The target is the major tropism determinant N-terminal domain-containing protein from Caudoviricetes.

Target sequence: MAYFAKVENGIVTEVIRAEQDFIDAGYVGDPSLWVQTSYNTRGNVHYAPQPENPPFTPDGGIALRGNFAGVGHTYDKENDVFYQPRPNDLNNVPCESWELSKETWLWTCPIPAPKSEGNWGWDEQKQEWVNVNV

Starting nanobody, numbered sequentially along the chain: EVQLVESGGGLVQPGGSLRLSCAASGFTNNFYAEYWVRQAPGKGLEWVSEISLISGTKKYPDSVKGRFTISRDNAKNTLYLQMNSLRPEDTAVYYCAKQTLLGTAFIKIYRGQGTLVTVSS

A model of the two together, with the target as the first chain:
């Protein structure tokens, strides 16, 4: 059993758990649309399955395709990776100033997060982190 | 219940060493980064060390580079700051902090209550 993402026009439209043989036999349509993804994988690191005790620790496993795929994520065939859509800021504005890291395949804010305790949301228009619990 | 508890502070002579510890409990989520900040009397917060849990990269400002070392024991869920060649200007309350996952426009920063370090003759 492994996880497979159905990719249509570079976008993940379904994620299922199946045997490779089930995919290959065509029970879920054209086998060539399905790309394997790895569950406990984020930021180009594989973690131990469902740890009961923190911290979640890298386990040296294969970080297959960078990140676990979800519906709406991009499959980049050239780099053979999955990544999330560009996030929206605290006002539901796309974070256009953020860049996709080629080391982690995660969206990276150009301005470091504040070091003060609190809940912080990005404001794209203002280009700043705003404390949202005040 | 989420808790961060700093320890290891105290009075030390200039040139001396201390190791600070930050024990974490009640967390079930991965963090992007863990770091130490300090606040000298009458001053704002100053960042003094960071470790990335994604890459393992350690970063320091010039004021402490070469003297301070951040490290982590994953089994004990404990963050450390080894402080060597301490100077009177290192006198501050030291706090550990943790930042939640990268790749989202919303983050949470947790911080402990701090441990006092006093460097004086």
């Amino acid at each position: 059993m492994a996880y497979f993402a159905k990719v249509e026009n570079g976008i993940v439209t379904e994620v299922i758990r199946a045997e490779q043989d089930f995919i290959d036999a065509g029970y879920v349509g054209d086998p060539s649309l399905w790309v394997q993804t790895s569950y406990n994988t984020r930021g180009n690191v594989h973690y131990a399955p469902q740890p009961e005790n923190p911290p979640f620790t890298p386990d040296g496993g294969i970080a297959l395709r960078g990140n676990f795929a979800g519906v709406g994520h991009t499959y980049d065939k050239e780099n053979d990776v999955f990544y999330q859509p560009r996030p929206n800021d605290l006002n539901n504005v796309p974070c256009e100033s953020w860049e996709l890291s080629k080391e982690t395949w995660l969206w990276t804010c150009p301005i470091p997060a504040p070091k003060s305790e609190g809940n912080w949301g990005w404001d794209e228009q203002k280009q700043e982190w705003v404390n949202v619990n005040v | 219940e989420v808790q961060l508890v700093e320890s290891g502070g105290g009075l030390v002579q200039p040139g001396g060493s201390l190791r600070l510890s930050c024990a974490a409990s009640g967390f079930t989520n991965n963090f992007y980064a863990e770091y130490w900040v300090r606040q000298a009397p009458g001053k704002g917060l100053e960042w003094v060390s960071e470790i990335s849990l994604i890459s393992g990269t350690k970063k320091y400002p010039d004021s402490v580079k070469g003297r301070f070392t951040i490290s982590r024991d994953n089994a004990k869920n404990t963050l450390y700051l080894q402080m060597n060649s301490l100077r009177p200007e290192d006198t501050a309350v030291y706090y550990c902090a943790k930042q939640t996952l990268l790749g989202t426009a919303f983050i949470k920063i947790y911080r402990g209550q701090g441990t006092l370090v006093t460097v004086s003759s």

Both the structures and the effects on binding come from a computer model, not from measurement.

The first mutant, I54R/T104I, scores about level with the starting design, which remains the template for further mutations. In CDR2, Arg54 gains a backbone hydrogen bond with target Tyr47 but brings its positive charge near target Arg42. In CDR3, Ile104 rests against target Pro87, while Ile109 loses touch with target Trp120. These gains and costs may cancel.

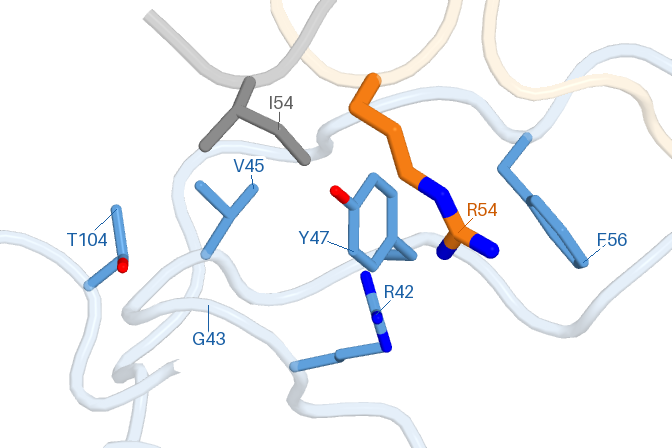
I54R, with the old side chain gray, the new one orange, and target residues including Arg42 and Tyr47 blue. The close-ups each come from a single predicted structure, whose polar contacts are dashed; the text goes by what most predictions agree on, which may be fewer bonds.

K108L, in CDR3, is expected to hurt. Lys108 lies against target Asn119 and hydrogen-bonds to it, whereas the mutant cannot be placed reliably. Leucine has no polar tip, so the lost bond is a plausible cause.

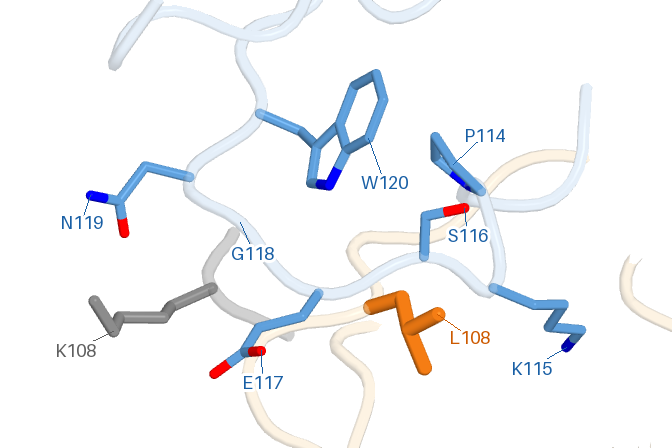
K108L laid onto the template's pose, beside target Pro114 through Trp120.

With G103W/I107Y/I109T, the modelled interaction gets weaker. In the template's CDR3, Ile107 and Ile109 pair their backbones with target Trp120 and Gly118, and the Ile107 side chain sits among target Ala113, Trp120 and Trp129. Gly103 only grazes the target. The mutant's position is uncertain, and no single mutation can be blamed.

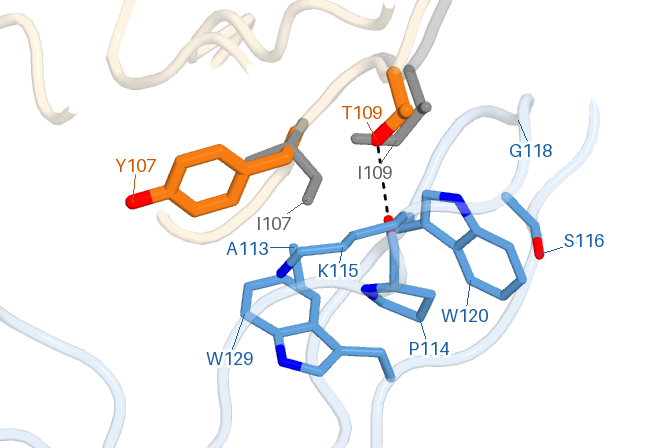
I109T and I107Y near target Ala113, Lys115, Trp120 and Trp129.

N29F/L101E/I109H scores far below the template. CDR1 Asn29 only brushes target Phe56, but Leu101 lies against target Arg42, and Ile109 covers target Lys115 through Glu117 and Trp120. A histidine ring may fit that stretch poorly, though three mutations and no dependable structure leave the cause open.

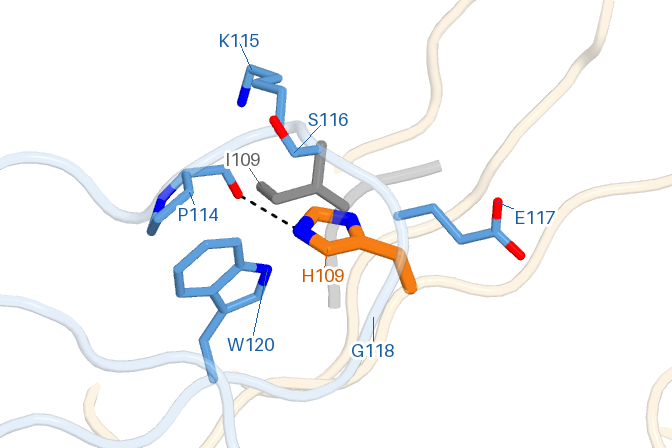
I109H with target Pro114 through Gly118 and Trp120.

For I109L alone, the predicted effect is strongly negative. The model no longer settles on a binding mode, although leucine matches isoleucine in size and hydrophobicity. Branching at the beta carbon may be what matters, since it favors the extended backbone that pairs with target Gly118.

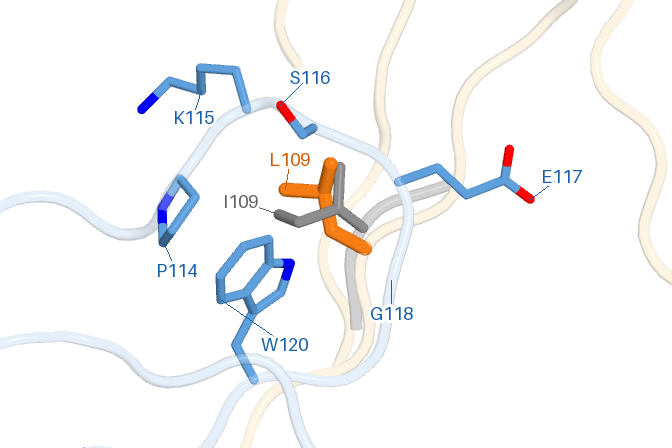
I109L beside target Lys115, Gly118 and Trp120.

F106Y leaves the modelled interaction about unchanged. Either ring at this CDR3 position lies against target Leu90 and Gly121, so the hydroxyl seems tolerated without adding anything. The template keeps Phe106.

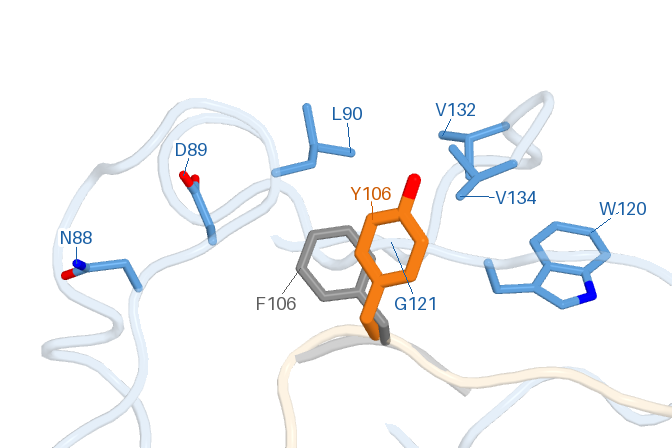
F106Y near target Leu90, Gly121 and Val132.

The G103Y/I107Y mutant is less likely to bind, by the model. It has no trustworthy placement. Tyrosine may be too large for the hydrophobic site Ile107 fills beside target Trp129, or CDR3 may need the flexibility of Gly103. As in the earlier triple mutant, the two effects cannot be separated.

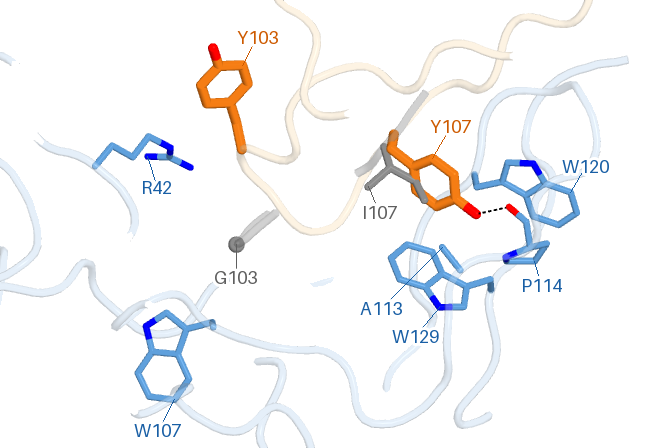
I107Y and G103Y with target Arg42, Trp107, Trp120 and Trp129.

Y35F/E50A is expected to hurt badly. In the template, CDR1 Tyr35 lies along target Lys115, while CDR2 Glu50 forms a salt bridge with it. Removing both hydroxyl and carboxylate probably leaves that lysine short of polar partners, though the mutant's complex is too uncertain to show this.

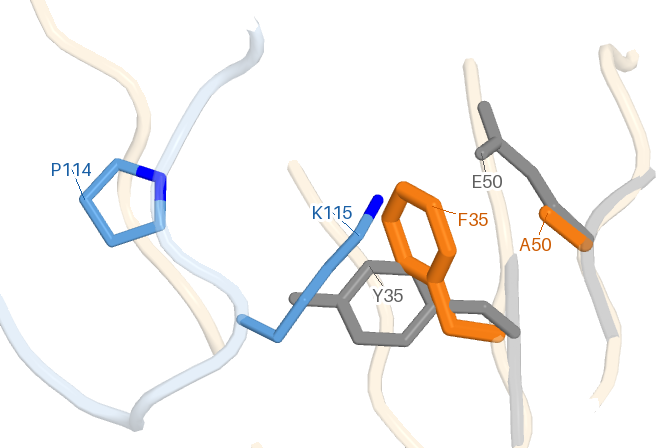
Y35F/E50A laid onto the template's pose, with target Pro114 and Lys115.

The predicted effect of L102I is neutral. Neither side chain holds a steady contact with the target from this CDR3 position, which may explain the indifference. The mutation is not kept.

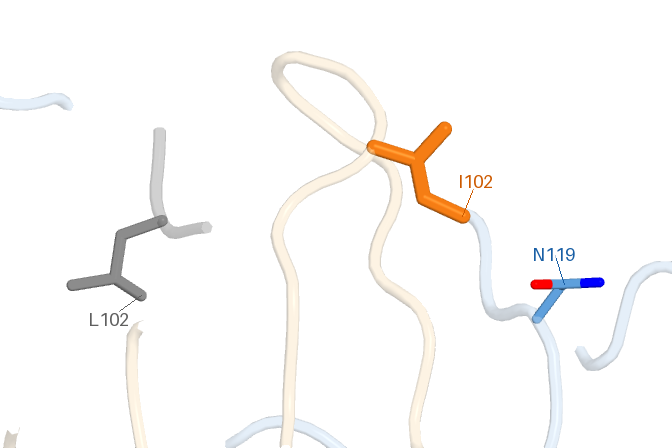
L102I near target Asn119, with the old binder laid onto the new pose.

N30P/F31G scores above the template and replaces it. In CDR1, Pro30 lies against target Phe56 as Asn30 did, and position 31 has no lasting contact before or after. The contacts therefore do not explain the gain, though proline and glycine together might favor a more suitable loop shape.

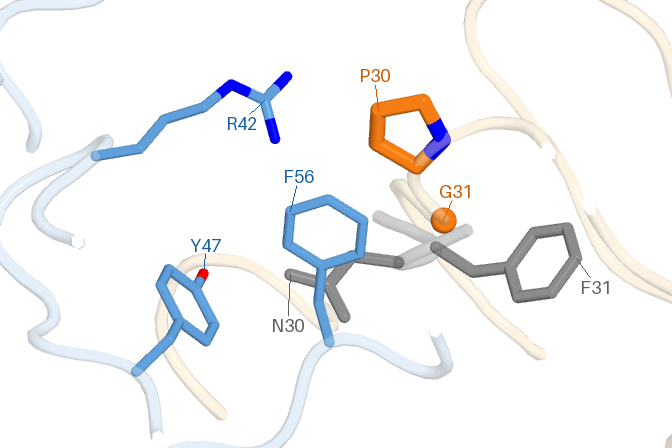
N30P/F31G near target Arg42, Tyr47 and Phe56.

The modelled interaction gets much weaker with E50Y/I54V/F106V. The mutations remove the charge paired with target Lys115, shorten the isoleucine that now meets target Gly43, Thr104 and Leu106, and take away the ring against target Leu90. Any of these could contribute, and no reliable complex emerges.

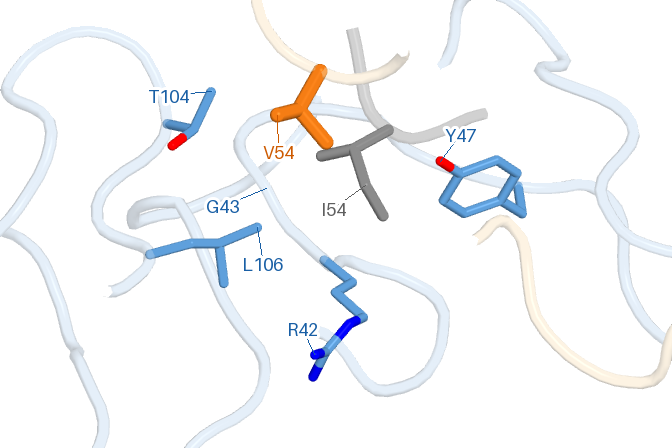
I54V with target Gly43, Thr104 and Leu106.

Y35Q/E50Y/I54W has a negative predicted effect. The nanobody shifts, and Trp54 lies against target Arg42, Tyr47 and Phe56. Meanwhile Gln35 and Tyr50 find no steady partners, and the binder's framework Trp47 also lets go of target Lys115. The new aromatic packing apparently cannot make up for releasing that lysine.

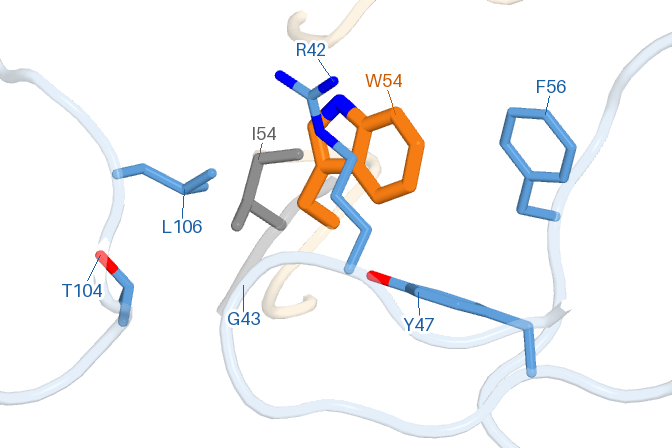
I54W near target Arg42, Tyr47 and Phe56.

T28V/S55T/I109T is far more likely to bind, by the model, and becomes the template. Val28 in CDR1 and Thr55 in CDR2 make only glancing contacts. Thr109 keeps isoleucine's beta branch and most of its contacts, and adds a hydrogen bond to the backbone of target Pro114. Elsewhere, binder Tyr32 gains hydrogen bonds to target Thr108 and Cys109, and Pro30 reaches target Arg42, although side chains 107 and 109 no longer rest on target Trp120. Thr109 is a plausible contributor, but it is not tested alone and also appears in a weaker mutant above.

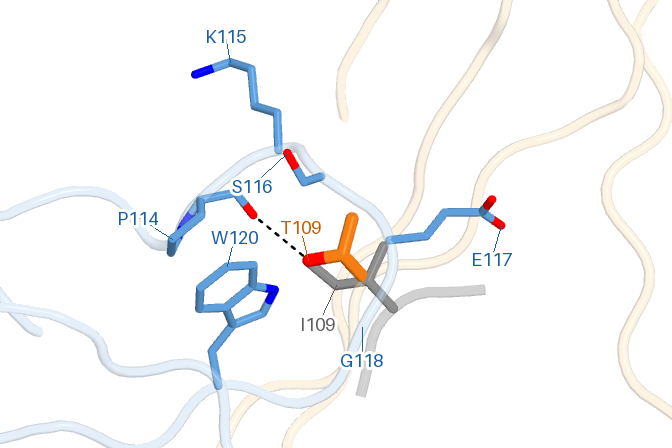
I109T beside target Pro114 through Gly118 and Trp120.

Q99Y/L102H/A105L scores far below this template. In CDR3, Gln99 hydrogen-bonds to the backbone of target Ala113 and Pro114, Leu102 now touches target Asn119, and Ala105 tucks against target Trp98. Larger residues at 99 and 105 may crowd these close approaches, but the mutant's geometry is unresolved.

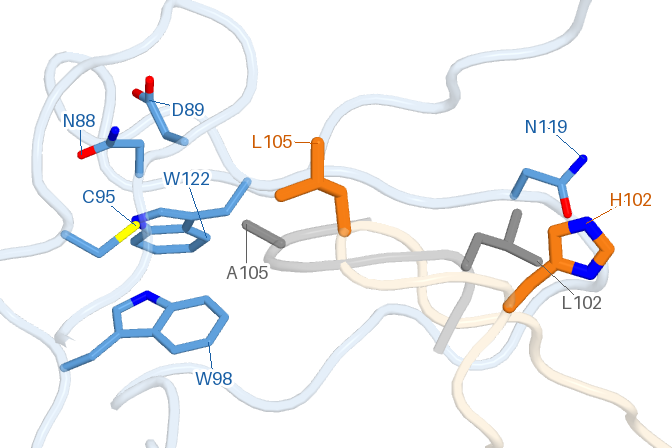
A105L and L102H with target Trp98, Asn119 and Trp122.

T104G is expected to help and is carried forward. Binder Thr104 rests on target Pro87, which glycine only skims, but neighboring Ala105 gains a backbone hydrogen bond with target Asn88. Glycine probably lets CDR3 bend into position for that bond.

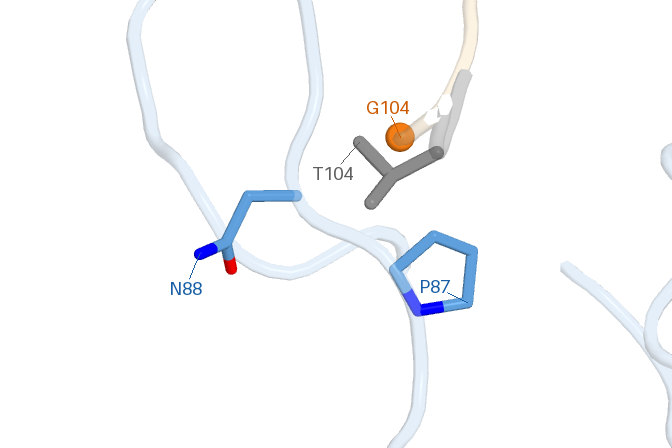
T104G beside target Pro87 and Asn88.

With Y32R/G104L/K108N, the predicted effect is strongly negative. The mutant gives up the tyrosine bonded to target Thr108 and Cys109, the newly added glycine, and the long side chain against target Asn119. Its placement is unreliable, and each mutation's share is unknown.

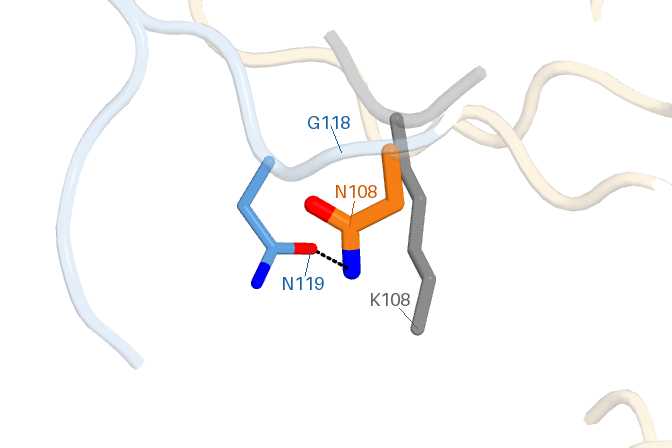
K108N near target Gly118 and Asn119.

I54L/A105D makes the modelled interaction much weaker. In the template, Ile54 fits against target Leu106 and Thr108, while Ala105 sits on target Trp98 with its backbone bonded to target Asn88 and Trp122. A charge there could be costly, as could reshaping residue 54, but the model offers no dependable structure to tell which.

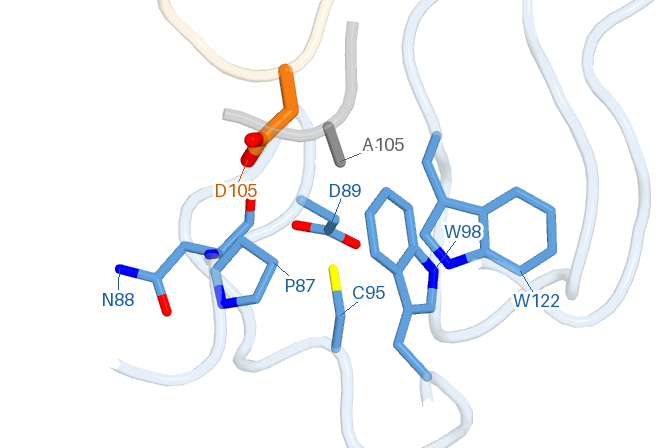
A105D with target Asn88, Trp98 and Trp122.

The best design overall carries T28V/N30P/F31G/S55T/T104G/I109T. It scores far above the start, and its interface is predicted with confidence.

Final sequence: EVQLVESGGGLVQPGGSLRLSCAASGFVNPGYAEYWVRQAPGKGLEWVSEISLITGTKKYPDSVKGRFTISRDNAKNTLYLQMNSLRPEDTAVYYCAKQTLLGGAFIKTYRGQGTLVTVSS

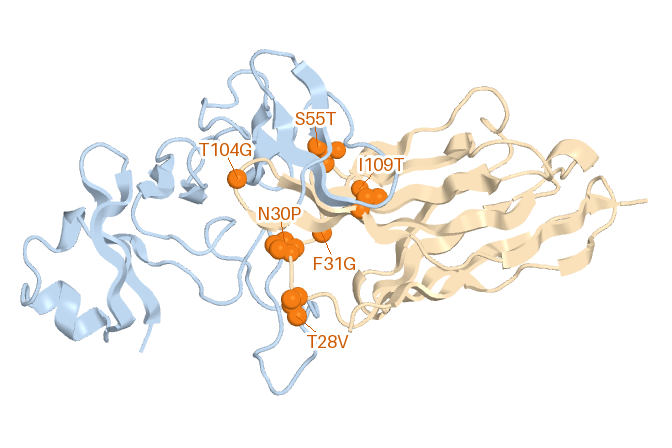
The whole final complex, with the target pale blue, the binder pale orange and side chains that differ from the start as orange spheres.

Against this target, the predictions favor an extended CDR3 whose residues 105, 107 and 109 pair backbone to backbone with target Trp122, Trp120 and Gly118. Along that binder stretch they favor glycine at 104, a small alanine at 105, an aromatic ring at 106, isoleucine at 107, lysine at 108 and a beta-branched residue at 109, where threonine also offers a hydrogen bond. They also favor surrounding target Lys115 with binder Tyr35, Trp47 and a negatively charged Glu50. The binder's Pro30 and Ile54 add nonpolar contact, and its Tyr32 and Gln99 add hydrogen bonds.

The clearest mutations to avoid are leucine at binder position 108 or 109, each predicted to hurt alone. Combined mutants also argue, less specifically, against removing the partners of target Lys115, putting large aromatics at binder positions 103 and 107, or adding bulk or charge at 105.